Designing a minibinder against a DUF3168 protein from Oxalobacter

A phenylalanine lies exposed on a β-sheet of the target, a DUF3168 domain-containing protein from Oxalobacter. Around it are an arginine, a loop with asparagine, valine and proline, and an acidic patch. The binder is a helical protein of 94 residues.

Target sequence: MSLQSEFETLVGASCDNRVYPNVAPAEAEKPYLTYFRASSVPATLDMDSEEVIQLFNTVLQVDACAATYTEAVNLAHDVRMKLREWERQNKVRQEKDLYEVETGLHHVVCEISVWHP

Starting binder: DALWLLQAARQLSRNASAFLENNGGGGDSSDPDFRADVDRYFDDASKLEALLRRFLAEPASSSGVPPDIRRAIERAAREFIRLVRRRRRAVDAQ

Backbone model:
């Protein structure tokens, strides 16, 4: 199972499975999540037992998008709660708020560092 | 939908900027899932560019879209195309 599929499965219940890579479709109901993989950096762990483990550190950027600020914040909070339960080691590196005046869309943008094989 | 075009152009621009800020797009080819995500980005970007091109080719007076929204789409489209090209060059340079 890809990291993308794991993430979608992890957070789907928070927004009725409205989780989209990159861009949500035009008809998407709010609130929804978009996400994308901003980077993936390899790392090799050398175990004392002669075992070598290949890992990647991936940065996911996740937007919690909603028609109101409170809904966006609540969705972002739900995502953070689910990240705590995820079997993948992860850390939320940054959160920031954005508002698009023309569309009326609120974003809470989360940058997440995730370790995976 | 004009508002969706604006939102989508801005989102894909932000995605491209994040690629560029994270280690030159995070461009090690050793993660095949990362490569697949990069391919998906350019596929999505190509589709959006085509939609933007169609929208902007129509006369402004016939679109039914407020002029300020159309101007915002024009600006967003220019920035989007610029960032997609930068991301493409960064990927090709790997």
């Amino acid at each position: 199972m890809s990291l993308q599929s794991e993430f979608e499965t992890l957070v789907g219940a928070s927004c009725d499975n409205r989780v989209y890579p990159n861009v949500a479709p035009a008809e998407a109901e709010k609130p929804y999540l978009t996400y994308f993989r901003a980077s993936s950096v390899p790392a090799t762990l050398d175990m004392d037992s002669e075992e070598v483990i290949q890992l990647f550190n991936t940065v996911l950027q996740v937007d919690a998008c909603a028609a109101t600020y409170t809904e966006a914040v609540n969705l972002a909070h739900d995502v953070r709660m689910k990240l705590r339960e995820w079997e993948r080691q992860n850390k939320v590196r940054q959160e920031k708020d954005l508002y698009e005046v023309e569309t009326g869309l609120h974003h809470v943008v989360c940058e997440i560092s995730v370790w995976h094989p | 939908d004009a508002l969706w075009l604006l939102q989508a152009a801005r989102q894909l621009s932000r995605n491209a900027s994040a690629f560029l800020e994270n280690n030159g797009g995070g461009g090690d080819s050793s993660d095949p899932d990362f490569r697949a995500d990069v391919d998906r980005y350019f596929d999505d970007a190509s589709k959006l560019e085509a939609l933007l091109r169609r929208f902007l080719a129509e006369p402004a007076s016939s679109s039914g879209v407020p002029p300020d929204i159309r101007r915002a789409i024009e600006r967003a489209a220019r920035e989007f195309i610029r960032l997609v090209r930068r991301r493409r060059r960064a990927v090709d340079a790997q």

Every structure and outcome here is a computed prediction of binding, and none is measured. The binder's first helix runs past the target's F36, reaching both the N22–A26 loop and the acidic E100 and E102. A binder loop and the second helix cover the strand from target R37 to S40. Each candidate makes replacements in the baseline, the best design so far. Replacements always refer to the binder, and target residues are identified as such.

The first candidate is A8E/N23L. A8 grazes target V23, while N23 has no regular partner. The pair is predicted to weaken binding sharply, and no reliable bound arrangement emerges. A plausible cause is the larger, charged glutamate crowding a hydrophobic valine, though the leucine may contribute.

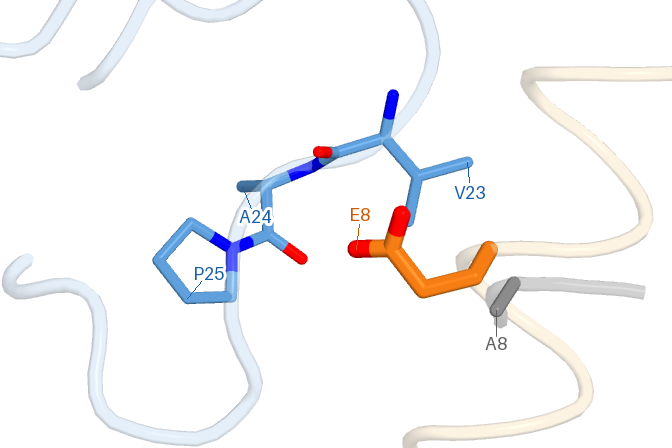
A8E, overlaid on the baseline pose near target V23, A24 and P25, with the old side chain gray, the new one orange and target residues blue. Dashes in these pictures mark polar contacts in a single prediction; the text counts only contacts that most of the models share.

In N22T/S30K, the binder's N22 rests on target A38 and S30 brushes target F56. Predicted binding is essentially unchanged, so the baseline stays. T22 lightly touches target A38 and S39, K30 finds no partner, and D28 gains a backbone hydrogen bond to target S40. A compact threonine seems acceptable beside this strand.

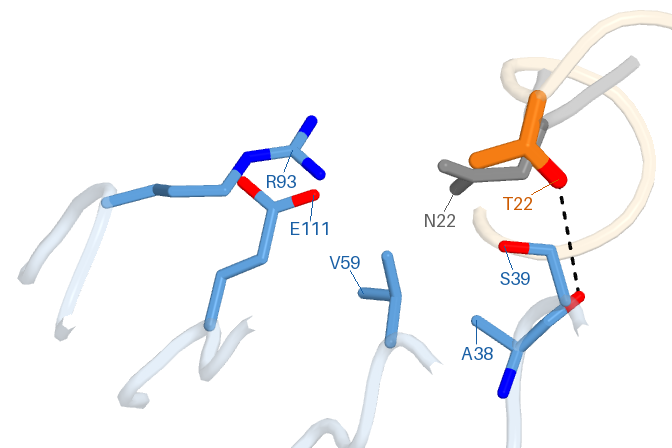
N22T beside target A38, S39 and V59.

R10K/R14M changes two arginines: R10 forms a salt bridge with target E102, and R14 forms one with target E100 while lying against target L98. This is expected neither to help nor to hurt, and is set aside. K10 keeps the bridge and also touches target E100, whereas M14 makes only glancing contacts. A new hydrogen bond from Q11 to target T34 may offset the loss.

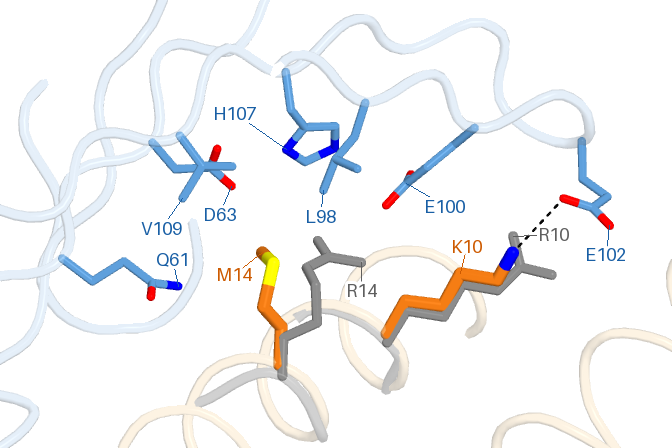
R14M and R10K near target L98, E100 and E102.

Next comes D44H/I69R. D44 hydrogen-bonds to target N22, and I69, in the third helix, leans on target E102. The prediction hardly moves, and the baseline is kept. Histidine preserves the hydrogen bond, suggesting that position 44 needs no negative charge. R69 only skims the glutamate, a reminder that nearby opposite charges do not always pair.

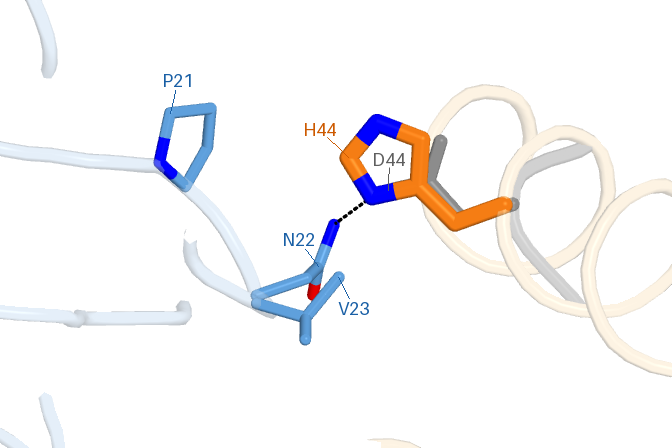
D44H beside target P21, N22 and V23.

D33S/R40Q alters the second helix, where D33 lightly touches target S2, L3 and R37, and R40 lies on target P21. No real change in binding is predicted, and neither replacement is retained. S33 hydrogen-bonds to target R37, while Q40 merely brushes target N22. The gain and the loss may cancel.

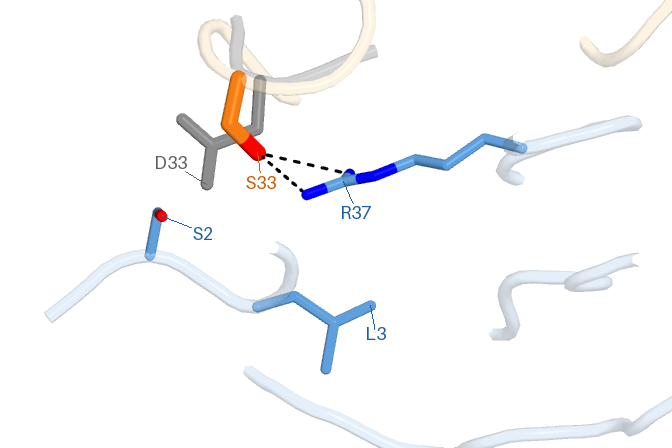
D33S near target S2, L3 and R37.

Q11N/N15E reaches the middle of the first helix. Q11 sits against target V23, and N15 hydrogen-bonds to target N22 while resting on target F36. The pair is expected to hurt badly, leaving no dependable model of the complex. Shortening one amide may put its partners out of reach, and turning the other into an acid may bury a charge beside the aromatic ring.

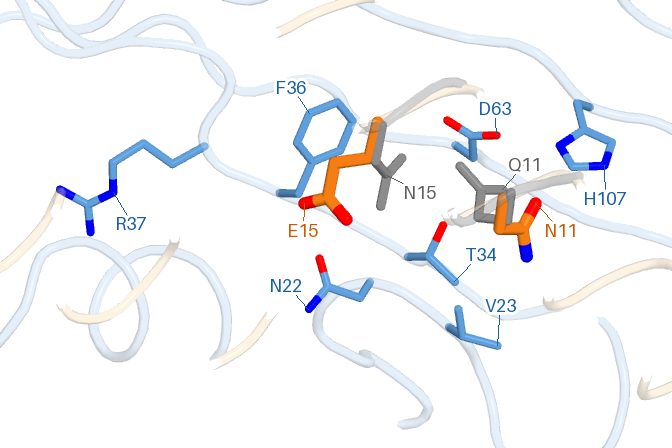
Q11N and N15E, overlaid on the baseline pose near target N22, V23 and F36.

In L6R/F34I, L6 starts against target E102 and F34 spreads over target R37, S39 and S40. Binding is predicted to weaken. R6 bridges to target E102, but R10 and R14 lose their original salt bridges, although R14 finds target D63. I34 reaches only target S40. A branched side chain probably covers this strand less well than a flat ring, but either replacement could be responsible.

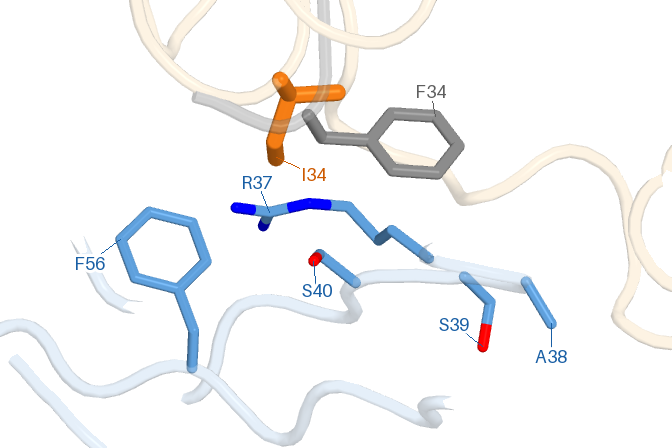
F34I over target R37, S39 and S40.

S30Y/D31Q changes the binder's loop. S30 is just within reach of target F56, and D31 touches that ring, bridges to target R37 and hydrogen-bonds to target S40. Expected binding stays level, so the baseline remains. Y30 has no lasting contact and Q31 keeps only target F56. The aspartate's polar links appear dispensable here, perhaps because R14 gains a bridge to target D63.

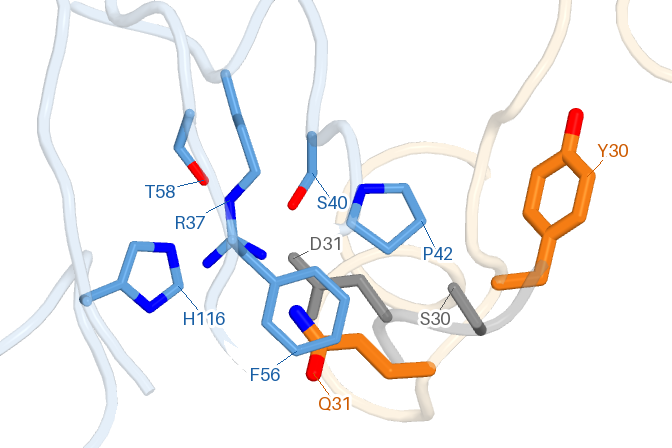
D31Q and S30Y near target R37, S40 and F56.

A8E/L12R replaces A8, at the edge of target V23, and L12, which nestles against target N22 and V23. A large loss of binding is predicted, with no trustworthy placement of the binder. Two charged side chains probably suit this valine poorly. Both candidates containing A8E fare alike, which casts suspicion on it without isolating it.

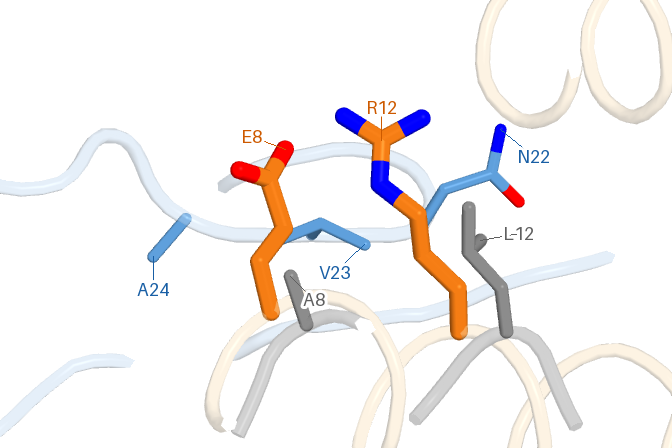
L12R and A8E, overlaid on the baseline pose beside target N22, V23 and A24.

R10N/D28S replaces the arginine paired with target E102 and a loop aspartate resting on target P42. It is predicted to strengthen binding, and both replacements enter the baseline. N10 touches target E100 lightly, as S28 does target S40. The gains appear elsewhere: L6 meets target T103, Q11 hydrogen-bonds to target D63, and R14 to target H107. Smaller side chains may let the helix settle better, though their separate effects are unknown.

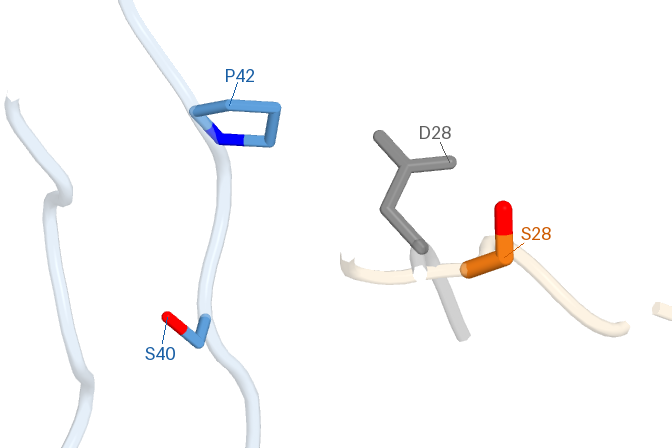
D28S near target S40 and P42.

D33E/Y41N returns to the second helix. In the present baseline D33 bridges to target R37, and Y41 grazes target N22. This pair is expected to help and becomes the new baseline. E33 keeps the bridge, touches target S2 and hydrogen-bonds to the backbone of target L3, probably thanks to its extra methylene. N41 hydrogen-bonds to target N22 and rests on target F36, and N15 gains a bond to the backbone of target N22. Either replacement could account for the benefit.

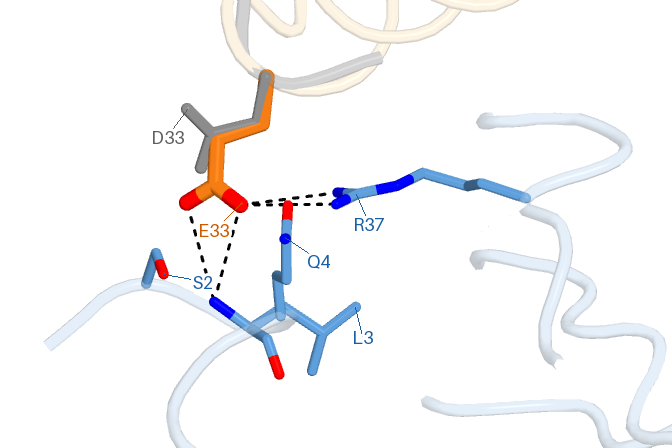
D33E beside target S2, L3, Q4 and R37.

W4V/F19I exchanges two aromatic residues. W4 lies on target P25 and A26 and hydrogen-bonds to the backbone of target A24, while F19 meets target F36. Predicted binding falls steeply, and the binder cannot be placed with confidence. Valine has neither tryptophan's broad face nor its side-chain hydrogen-bond donor, and isoleucine gives up a contact between rings. Both losses may matter.

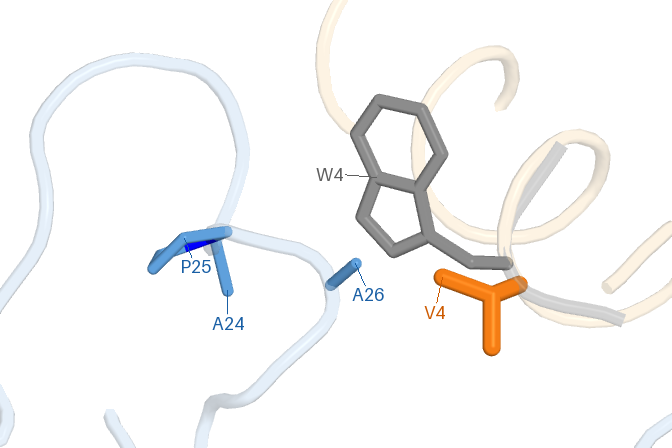
W4V, overlaid on the baseline pose at target A24, P25 and A26.

N15Q/N22K lengthens two side chains. N15 now hydrogen-bonds to target Q61 and the backbone of target N22 while touching target F36, and the binder's N22 sits on target A38. The pair is predicted to weaken binding greatly, and no credible complex results. Glutamine may overshoot the asparagine's partners, or lysine may fit poorly against the sheet.

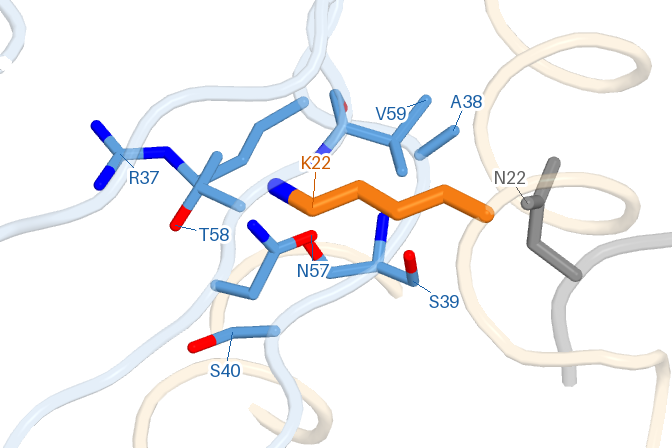
N22K, overlaid on the baseline pose near target A38, S39 and V59.

In A18T/Q94N, A18 lies against target F36 and the terminal Q94 has no partner. The expected effect is negligible, and the baseline stands. T18 trades the ring contact for a hydrogen bond to target Q61, apparently an even exchange, while N94 stays clear of the target.

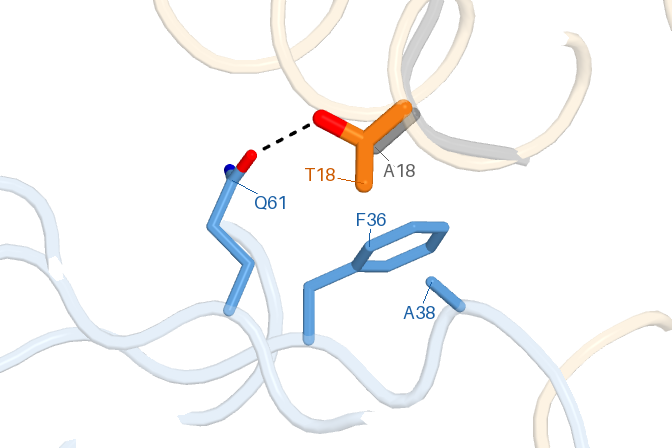
A18T near target F36, A38 and Q61.

N15D/N22Q revisits the asparagine among target N22, F36 and Q61 and the one on target A38. It is expected to hurt severely, with no convincing bound structure. Aspartate matches asparagine in size but adds a charge and cannot donate the same hydrogen bonds. Every replacement tried at position 15 accompanies a large predicted loss, hinting that both length and chemistry matter, though none is tested alone.

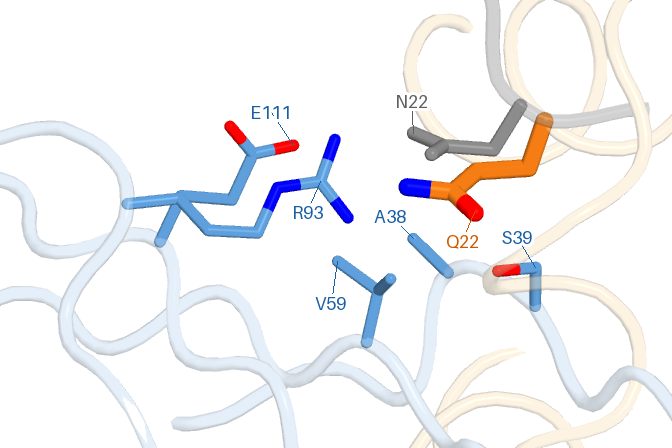
N22Q, overlaid on the baseline pose near target A38, S39 and V59.

F19L/D44V replaces the ring touching target F36 and the aspartate bonded to target N22. The prediction is weaker binding, so both are dropped. L19 still reaches target F36 and adds target A38, but N23 loses its hydrogen bond to that alanine's backbone. V44 only brushes target N22 and V23. Since histidine kept the bond at position 44 and was tolerated, losing it is a reasonable suspect, as is the missing ring.

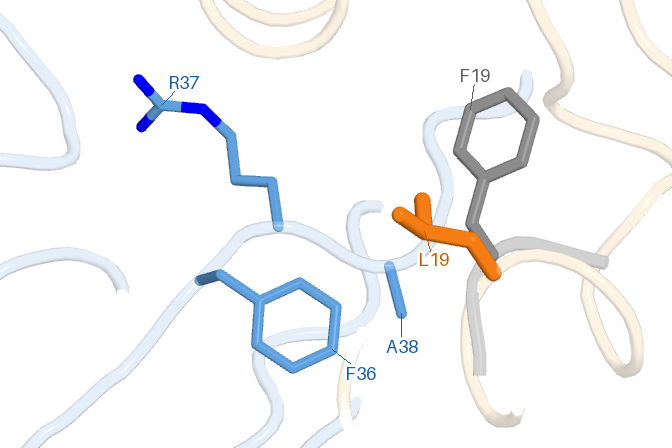
F19L beside target F36, R37 and A38.

With L6K/D31S, the old leucine covers target E102 and T103, and the old aspartate hydrogen-bonds to target S40 and touches target F56. These replacements are expected to hurt and are not kept. K6 bridges to target E102 but leaves target T103, S31 retains only target F56, and E33 slips off target S2. Because D31Q shed polar links without predicted harm in an earlier baseline, suspicion leans toward the lysine.

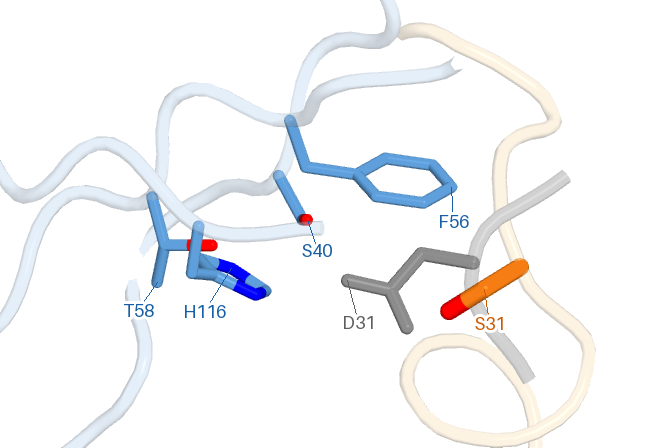
D31S near target S40, F56 and T58.

N22R/R78P changes the asparagine on target A38 and a third-helix arginine with no regular target contact. Binding is predicted to weaken substantially. The binder shifts, neither new residue engages the target, and hydrogen bonds from Q11 to target T34 and D31 to target S40 disappear. Proline may disrupt the helix, or arginine may be too long, as lysine and glutamine may be at position 22.

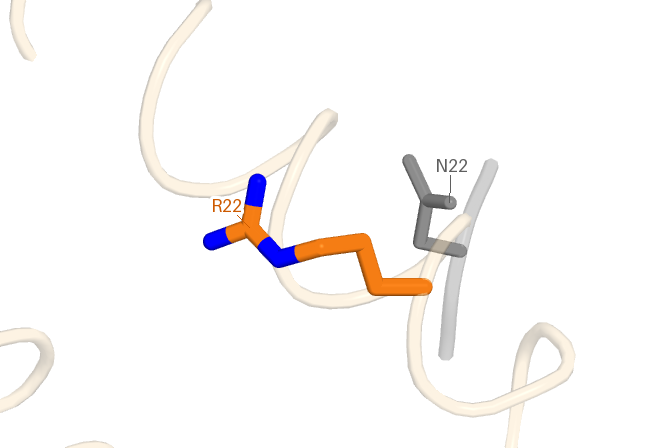
N22R, with the baseline binder overlaid on the candidate's pose and no target residue near enough to draw.

The best design overall carries R10N/D28S/D33E/Y41N. It has a confidently modelled interface and is predicted to bind much more strongly than the starting binder.

Final binder: DALWLLQAANQLSRNASAFLENNGGGGSSSDPEFRADVDRNFDDASKLEALLRRFLAEPASSSGVPPDIRRAIERAAREFIRLVRRRRRAVDAQ

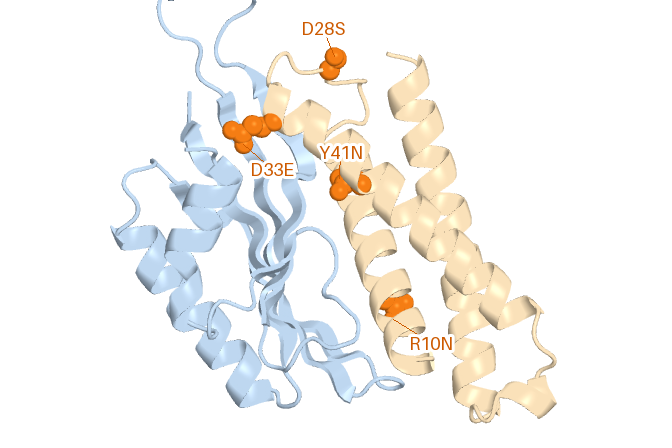
The final complex, with the target pale blue, the binder pale orange and side chains that differ from the start shown as orange spheres.

The predictions favor a binder that surrounds target F36 and N22 with closely fitted side chains, although paired replacements leave individual roles uncertain. Binder N15 and N41 supply short, neutral amides that touch the ring and hydrogen-bond to target N22. F19 adds an aromatic contact, position 18 accepts alanine or threonine, and position 44 suits a hydrogen-bonding residue. Along the target's V23–A26 loop, the favored set is a broad W4, a small A8 and a hydrophobic L12.

On the target's R37–S40 strand, the predictions favor aromatic F34, compact residues at 22 and 28, and E33, long enough to link target R37 with the target's N-terminus. Toward the acidic patch, Q11 bonds to target T34 and D63, and R14 pairs with target D63 and E100, though methionine there is tolerated in an earlier baseline. Leucine at 6 and asparagine at 10 suit this edge, where added positive charge brings no predicted gain.

The changes to avoid, on these predictions, are charge beside target V23, any alteration of binder N15, long side chains at 22, smaller replacements for the interface aromatics, and proline within a helix.